The target is centromere protein X from Otophysi, a large group of mostly freshwater fishes; the chain shown may be one domain of the full protein. It is a small histone-fold protein that works at centromeres. Every structure and every binding outcome described here comes from computation, not from a laboratory, and whether any of these antibodies really binds is unknown.

Target sequence: MAGQEREVVFKKETVSKLLMMFFKDDKSKVSNDTVILMAEMLRIFVIEATRRAIKQAENEDCVGVDLEHVEKILPQLLLDF
Starting antibody, heavy and light variable domains: VH: QVQLVQSGAEVKKPGSSVKVSCKASGGSLSNFAVSWVRQAPGQGLEWMGWIHLGAGATNYAQKFQGRVIITADESSNTAYMELNSLKSEDTAVYYCAKKLNILELFLESRTGRQLGIWGQGTMVTVSS VL: DIVLTQTPLSLPVSLGDQASISCRSSQSLSDLSVYTYLHWYLQKPGQSPKLLIYKVSDRASGVPDRFSGSGSGTDFTLKISRVEAEDLGVYFCSQGVFGESPTFGAGTKLELK

Residues are numbered sequentially along each chain. The site on the target is mostly helical. One stretch offers Leu37, Glu40, Met41, Ile44, Ile47, Glu48 and Arg51; the other offers Leu79 and Asp80, with Phe81 in the loop just after. It is a greasy surface edged with charge. In the starting model, the heavy chain covers Leu37 to Ile44 and the Leu79 to Phe81 end, while the light chain sits mainly over Ile44 to Arg51. This antibody is the first reference, and each candidate is compared with the reference of its moment.

Problem: If heavy Phe106→Trp/light Phe98→Glu were adopted, would it be worth keeping for binding purposes?
Solution: No, predicted binding declines sharply with it, and the reference stays. Heavy Phe106, in the third heavy loop, packs against the target's Leu37, Glu40, Met41 and Ile44. Light Phe98, in the third light loop, packs against the target's Asp80. The model finds no dependable placement for the variant, so its new contacts cannot be read. One plausible factor is that Glu98 brings negative charge towards Asp80, but the two replacements are not separated.

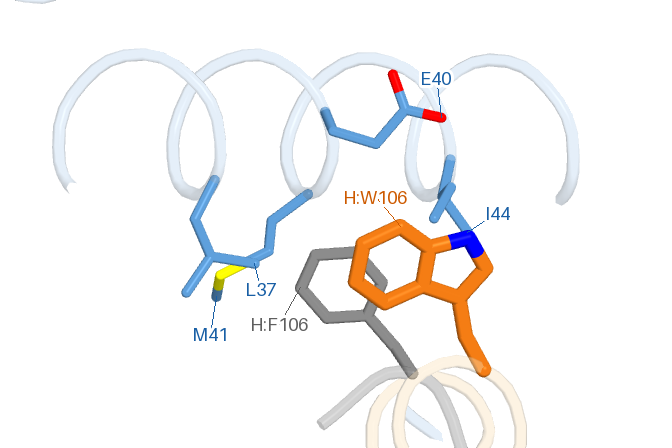
Heavy Phe106→Trp, with the old side chain in gray, the new one in orange and the target's Leu37, Glu40, Met41 and Ile44 in blue. Here and below, any dashes link polar atoms that lie close in one sampled model; the text follows the consensus of the predictions, so the two can differ.

Problem: Would you be able to tell me whether light Phe98→Tyr damages the interface between this binder and the target?
Solution: No, binding likely holds at about the same predicted level, though without a gain, so the reference stays. Phe98 packs against the target's Asp80. Tyr98 packs instead against the target's Arg52 and Gln76. Tyrosine keeps the aromatic ring and adds a polar group, which probably lets it settle among polar neighbours without much net change.

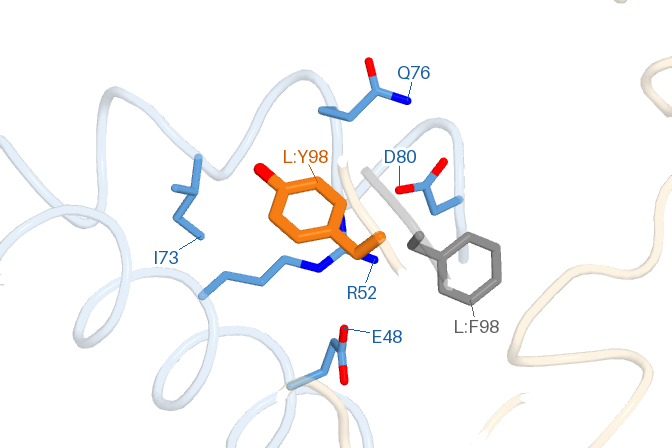
Light Phe98→Tyr, shown with the target's Glu48, Arg52, Ile73, Gln76 and Asp80.

Problem: Would you kindly tell me whether the light Tyr37→Leu variant is a gain or a loss for binding, in your view?
Solution: Seemingly neither; the prediction is a wash, and the reference stays. Tyr37 lies in the first light loop, where it only grazes the target's Glu48. Leu37 makes no lasting contact with the target at all. With so little contact to begin with, there is probably little to lose here.

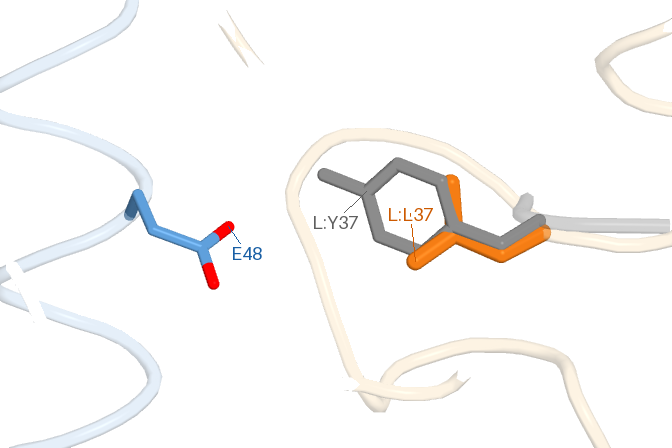
Light Tyr37→Leu, shown with the target's Glu48.

Problem: If heavy Leu103→Ser were adopted, would it be worth keeping for binding purposes?
Solution: No, predicted binding declines sharply with it, and the reference is unchanged. Leu103, in the third heavy loop, packs against the target's Met41 and Phe81, and its backbone hydrogen-bonds with the backbone of Phe81. For Ser103 the model offers no trustworthy pose. Serine is small and polar, so it likely cannot replace leucine's greasy contact with Met41 and Phe81.

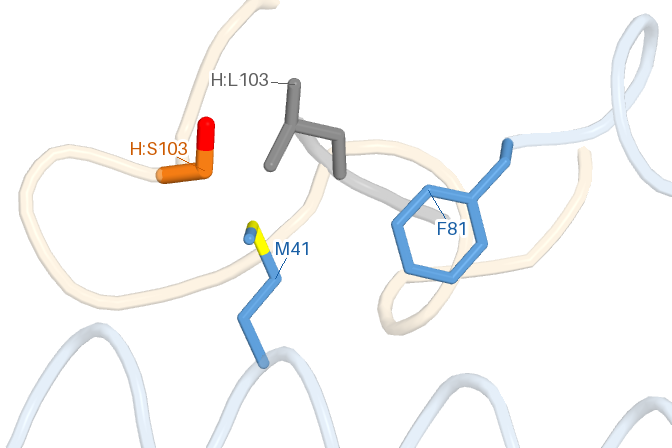
Heavy Leu103→Ser, laid onto the earlier design's pose, with the target's Met41 and Phe81.

Problem: Would you be able to tell me whether heavy Phe106→His/light Ser33→Arg damages the interface between this binder and the target?
Solution: Yes, binding likely suffers, and by a large margin; the reference stays. Heavy Phe106 packs against the target's Leu37, Glu40, Met41 and Ile44. Light Ser33, in the first light loop, hydrogen-bonds to the target's Glu48, and its backbone hydrogen-bonds to Arg51. The variant's position is too uncertain to show what replaces these contacts. Histidine is more polar than phenylalanine and so probably suits the greasy patch less well, but Arg33 may share the blame.

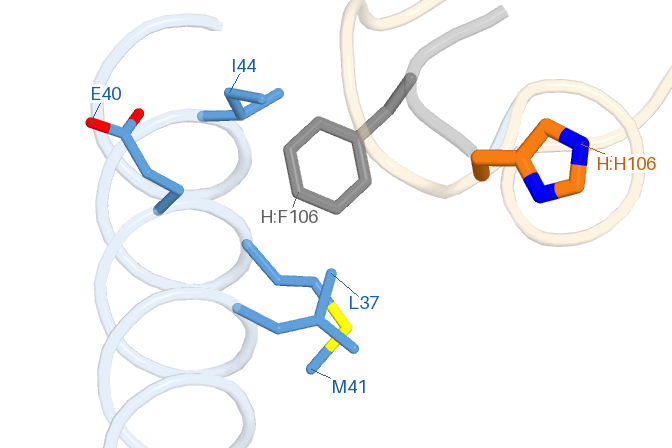
Heavy Phe106→His, laid onto the earlier design's pose, with the target's Leu37, Glu40, Met41 and Ile44.

Problem: Would you kindly tell me whether the heavy Asn101→Thr/heavy Leu115→Phe variant is a gain or a loss for binding, in your view?
Solution: Seemingly a gain, by prediction, and a plain one; both replacements go into the new reference. Both positions are in the third heavy loop. Asn101 packs against the target's Phe81. Thr101 packs against Asp80 as well as Phe81, and its side chain hydrogen-bonds to the backbone of Phe81. Residue 115 has no lasting target contact before or after. Threonine's mix of a methyl and a hydroxyl group may suit this spot, though the pair was never split.

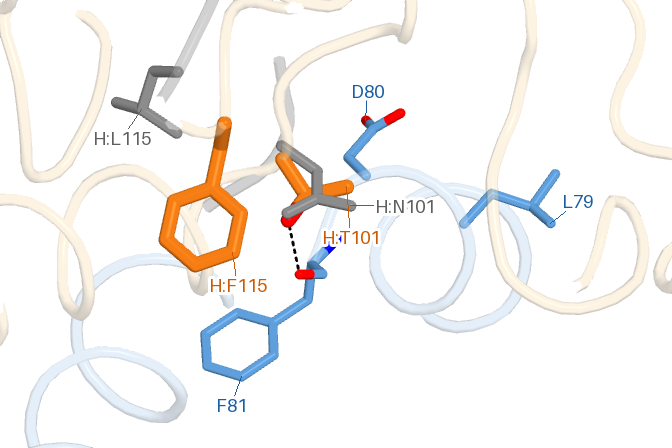
Heavy Asn101→Thr and heavy Leu115→Phe, shown with the target's Leu79, Asp80 and Phe81.

Problem: If light Ser33→Trp/light Tyr35→Met were adopted, would it be worth keeping for binding purposes?
Solution: No, predicted binding declines sharply with it, so the reference holds. Both residues are in the first light loop. Ser33 hydrogen-bonds to the target's Glu48, whereas Trp33 merely brushes Glu48 and Arg52. Tyr35's light touch on Ile44 disappears with Met35. Next door, light Val34 loses its packing on Ile44 and its backbone hydrogen bond to Glu48. New contacts do form: heavy Lys99 makes a salt bridge with Asp80, light Tyr37 hydrogen-bonds to Glu48, and light Phe98 packs against Arg52. Bulky tryptophan probably disturbs the loop, but Met35 cannot be ruled out.

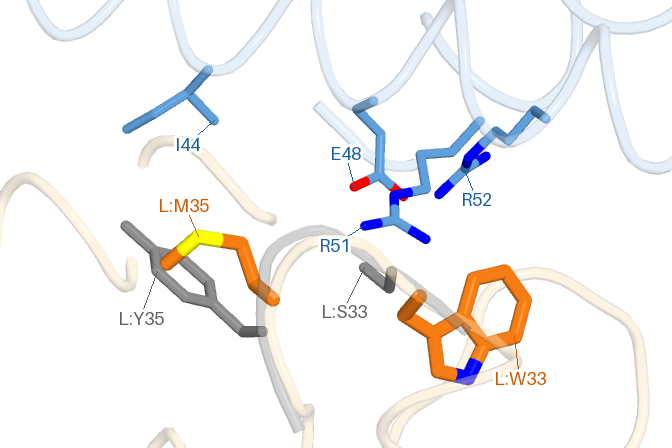
Light Ser33→Trp and light Tyr35→Met, shown with the target's Ile44, Glu48, Arg51 and Arg52.

Problem: Would you be able to tell me whether light Tyr37→Leu, now made on the newer reference, damages the interface between this binder and the target?
Solution: Yes, binding likely suffers, and the reference stays. On the earlier reference the same replacement was predicted to be neutral. Here neither Tyr37 nor Leu37 has a lasting contact with the target. Elsewhere, heavy Lys99 gains a salt bridge with Asp80 and light Phe98 gains packing on Arg52, while heavy Ile102 loses its packing on Asp80. These mixed changes do not clearly account for the decline.

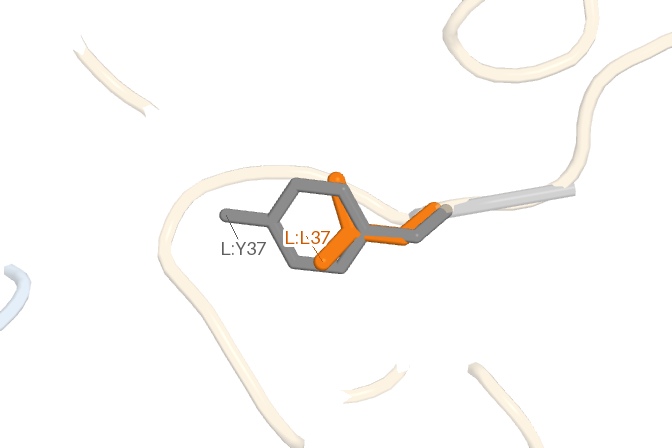
Light Tyr37→Leu on the newer reference, with no target residue close enough to be drawn.

Problem: Would you kindly tell me whether the heavy Ala55→Gly/heavy Ile102→Pro variant is a gain or a loss for binding, in your view?
Solution: Seemingly a loss, and a large one by prediction; the reference stays. Ala55, in the second heavy loop, packs against the target's Leu79. Ile102, in the third, packs against Glu48, Asp80 and Phe81, and its backbone hydrogen-bonds with that of Asp80. The variant has no reliable modelled pose. Both replacements trim greasy bulk, which likely hurts, but their shares cannot be told apart.

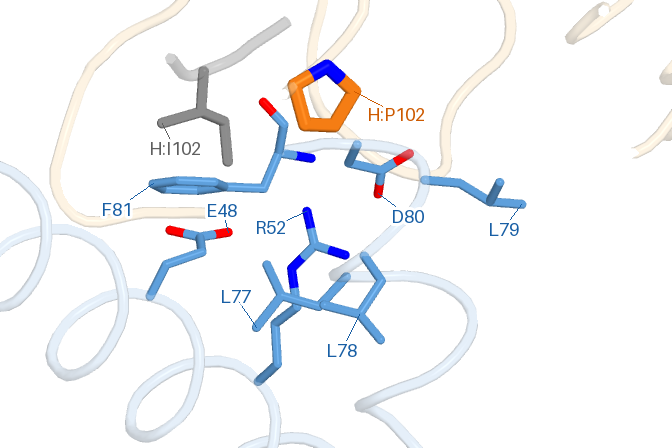
Heavy Ile102→Pro, laid onto the earlier design's pose, with the target's Glu48, Arg52, Leu77, Leu78, Leu79, Asp80 and Phe81.

Problem: If heavy Leu107→Met/light Tyr35→Trp were adopted, would it be worth keeping for binding purposes?
Solution: No, predicted binding declines with it, and the reference is kept. Heavy Leu107, in the third heavy loop, makes slight contact with the target's Leu37; Met107 makes none that lasts. Light Tyr35 only skims Ile44, while the larger Trp35 packs against it. Meanwhile heavy Leu103 loses its packing on Phe81. That lost greasy contact may outweigh the one gained at Ile44, though neither replacement is isolated.

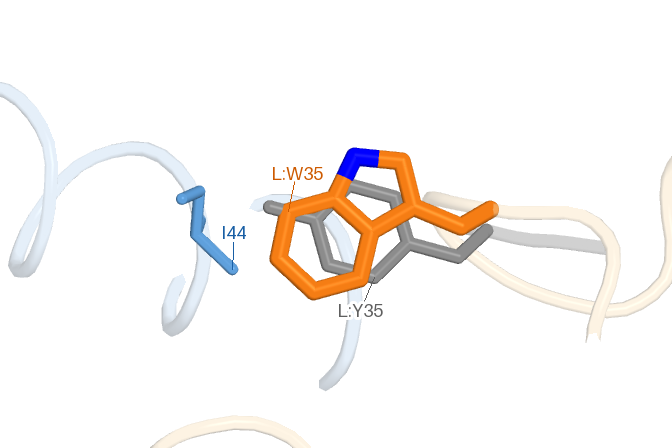
Light Tyr35→Trp, shown with the target's Ile44.

Problem: Would you be able to tell me whether heavy Ala57→Lys/heavy Arg113→Glu damages the interface between this binder and the target?
Solution: No, it likely benefits binding, and both replacements join the reference. Ala57, in the second heavy loop, has no lasting contact with the target. Lys57 hydrogen-bonds to the target's Gln76 and packs against Leu79. Residue 113, in the third heavy loop, touches nothing steadily as either arginine or glutamate. Lysine's long chain with a polar end probably explains the new contacts, but the gain belongs to the pair.

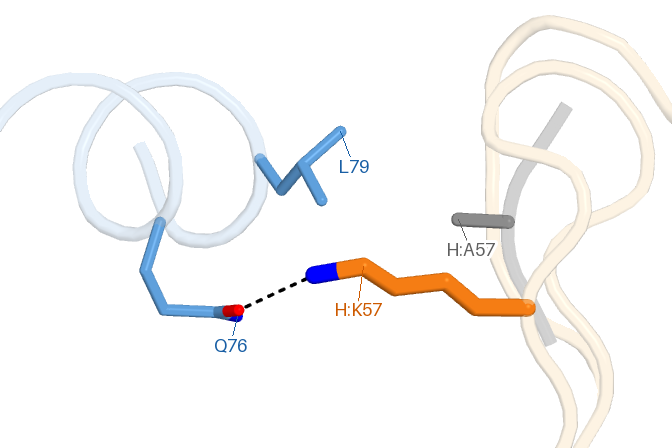
Heavy Ala57→Lys, shown with the target's Gln76 and Leu79.

Problem: Would you kindly tell me whether the light Tyr37→Asn variant is a gain or a loss for binding, in your view?
Solution: Seemingly a loss, by prediction, so the reference stays. Tyr37 makes only a faint contact with the target's Glu48, and Asn37 makes no lasting one. Several contacts appear elsewhere: heavy His52 packs against Leu79, heavy Lys99 forms a salt bridge with Asp80, and light Asp31 forms one with Arg51. On contacts alone this looks favourable, so they do not explain the decline.

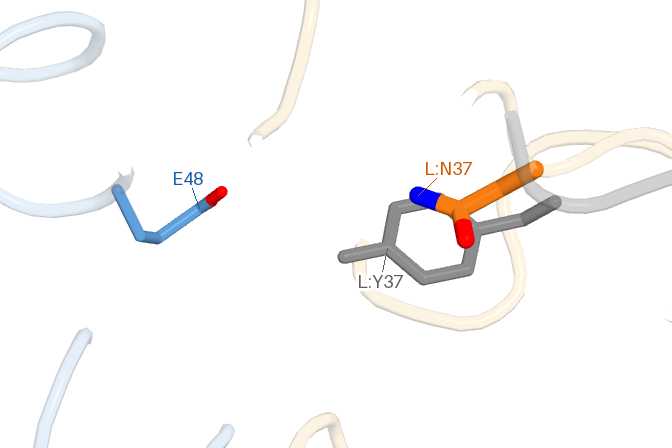
Light Tyr37→Asn, shown with the target's Glu48.

Problem: If heavy His52→Trp/heavy Leu107→Gly were adopted, would it be worth keeping for binding purposes?
Solution: No, predicted binding declines sharply with it, and the reference is unchanged. His52, in the second heavy loop, lightly touches the target's Leu79, and Leu107 lightly touches Leu37. The variant cannot be placed with confidence. Tryptophan may be too bulky beside Leu79, while glycine removes leucine's side chain altogether; which matters more is unknown.

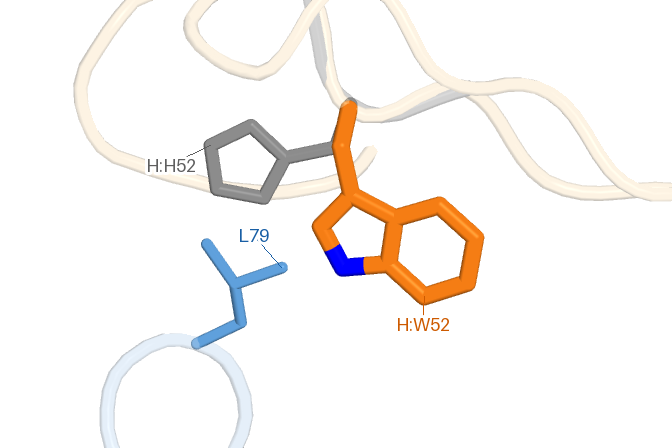
Heavy His52→Trp, laid onto the earlier design's pose, with the target's Leu79.

Problem: Would you be able to tell me whether heavy Thr111→Leu damages the interface between this binder and the target?
Solution: No, it likely benefits binding, and Leu111 enters the reference. Position 111 is in the third heavy loop, and neither threonine nor leucine there has a lasting contact with the target. The one recorded change is at a distance: heavy His52 now packs against the target's Leu79. The replacement stands alone, so the predicted gain is its own, but the contacts give no direct reason for it.

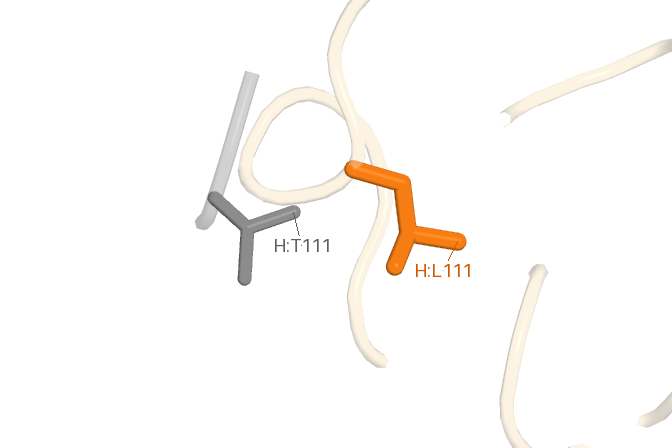
Heavy Thr111→Leu, with the old binder laid onto the new pose and no target residue close enough to be drawn.

Problem: Would you kindly tell me whether the heavy Ile102→Gly variant is a gain or a loss for binding, in your view?
Solution: Seemingly a loss, and a large one by prediction; the reference stays. Ile102 packs against the target's Glu48, Asp80 and Phe81, and its backbone hydrogen-bonds with that of Asp80. With Gly102 the modelled pose is no longer dependable. Glycine has no side chain to fill isoleucine's place, which is the likely reason, and here no second replacement clouds the reading.

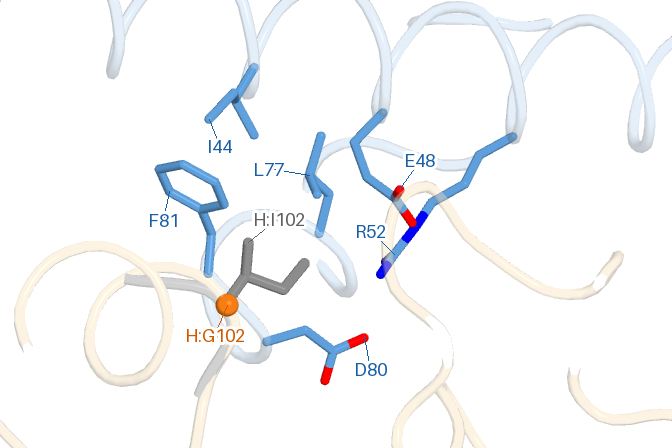
Heavy Ile102→Gly, shown with the target's Ile44, Glu48, Arg52, Leu77, Asp80 and Phe81.

Problem: If heavy His52→Ile/heavy Phe106→Tyr were adopted, would it be worth keeping for binding purposes?
Solution: No, predicted binding declines sharply with it, and the reference holds. Ile52 still packs against the target's Leu79, as His52 does. Tyr106 keeps Leu37, Glu40 and Ile44 but loses Met41, and heavy Ala55 loses its packing on Leu79. Tyrosine's added polar group may fit poorly in this greasy patch, though Ile52 could also contribute.

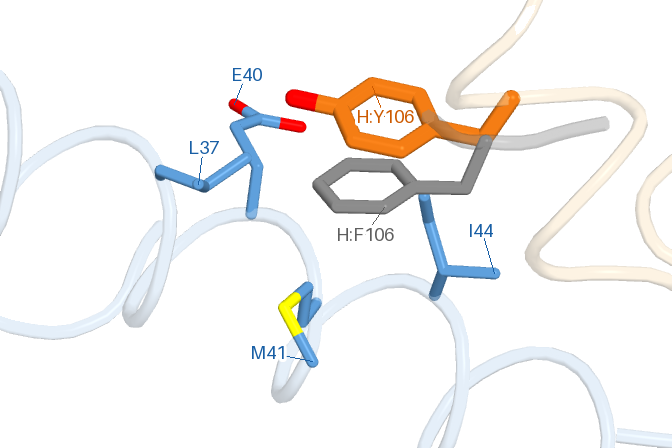
Heavy Phe106→Tyr, shown with the target's Leu37, Glu40, Met41 and Ile44.

Problem: Would you be able to tell me whether light Tyr37→Leu, made on the reference that now carries heavy Leu111, damages the interface between this binder and the target?
Solution: Yes, binding likely suffers, and the reference stays. Tyr37's faint contact with the target's Glu48 is lost. Heavy His52 also loses its packing on Leu79. Against that, heavy Lys99 gains a salt bridge with Asp80, heavy Thr101 gains packing on Asp80, and light Asp31 gains a salt bridge with Arg51. The contact changes point both ways and leave the decline unexplained.

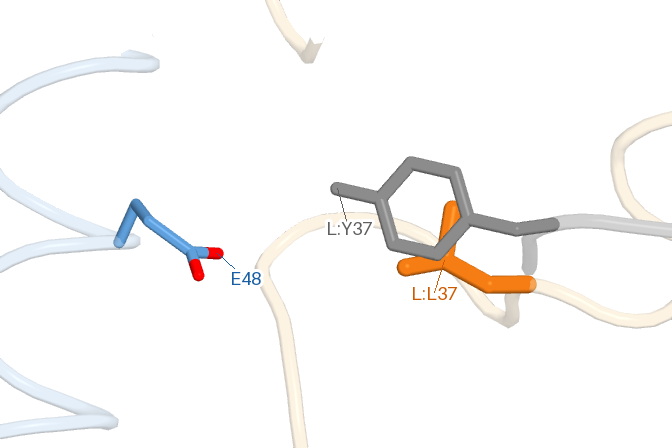
Light Tyr37→Leu on the reference carrying heavy Leu111, shown with the target's Glu48.

Problem: Would you kindly tell me whether the heavy Lys99→Arg variant is a gain or a loss for binding, in your view?
Solution: Seemingly neither; the prediction is a wash, and the reference stays. Lys99, in the third heavy loop, barely reaches the target's Asp80, while Arg99 forms a salt bridge with it. At the same time heavy His52 loses its packing on Leu79. Both side chains carry positive charge, so the character of the spot is kept, and the gain and the loss may roughly cancel.

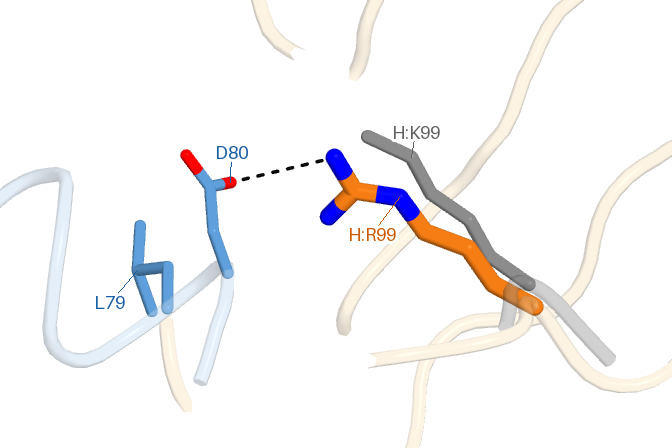
Heavy Lys99→Arg, shown with the target's Leu79 and Asp80.

The best design overall is therefore the reference that carries heavy Ala57→Lys, Asn101→Thr, Thr111→Leu, Arg113→Glu and Leu115→Phe, with the light chain unchanged. Its predicted binding is far better than that of the starting antibody, and its modelled interface is confident.

Final antibody, heavy and light variable domains: VH: QVQLVQSGAEVKKPGSSVKVSCKASGGSLSNFAVSWVRQAPGQGLEWMGWIHLGAGKTNYAQKFQGRVIITADESSNTAYMELNSLKSEDTAVYYCAKKLTILELFLESRLGEQFGIWGQGTMVTVSS VL: DIVLTQTPLSLPVSLGDQASISCRSSQSLSDLSVYTYLHWYLQKPGQSPKLLIYKVSDRASGVPDRFSGSGSGTDFTLKISRVEAEDLGVYFCSQGVFGESPTFGAGTKLELK

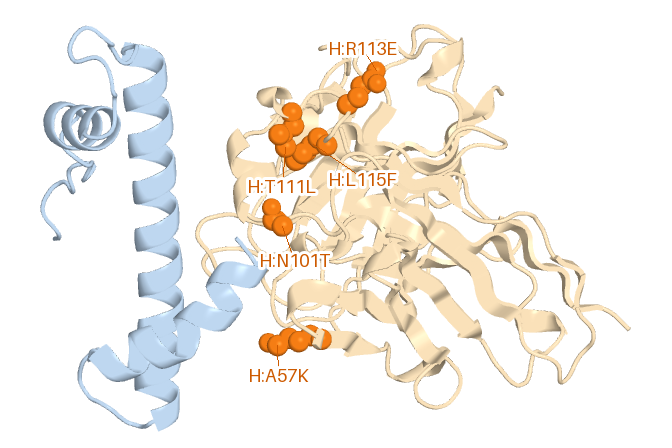
The whole final complex, with the target in pale blue, the binder in pale orange and the side chains that differ from the start as orange spheres.

What does this target want from a binder? The predictions favor a greasy core from the third heavy loop. Position 102 wants isoleucine's bulk against Glu48, Asp80 and Phe81: glycine alone is sharply worse, and proline is too, alongside a second replacement. Position 103 wants leucine against Met41 and Phe81, and serine should be avoided. Position 106 appears to want phenylalanine over Leu37, Glu40, Met41 and Ile44. Tryptophan, histidine and tyrosine all accompany large predicted losses, but always with a partner replacement, so that lesson is strong without being isolated.

Around this core, smaller polar groups seem useful. Threonine at heavy 101 can reach the backbone of Phe81, and lysine at heavy 57 can reach Gln76 and Leu79; each arrived with a partner, so its own share is unsettled. Heavy 52 and 55 lie against Leu79, and the changes tried there coincide with losses, again never alone. Heavy 99 favors a positive charge near Asp80, as lysine or arginine.

On the light chain, small serine at 33 suits Glu48, and arginine or tryptophan there appears in much weaker candidates, each with a companion. Tyrosine at 37 is worth keeping: its replacement was neutral at first but unfavorable on later references, despite its faint contact. An aromatic residue at 98 is favored, since tyrosine does about as well as phenylalanine, while glutamate near Asp80 looks risky. Finally, leucine at heavy 111 is predicted to help without touching the target, a reminder that a contact list does not capture everything that matters.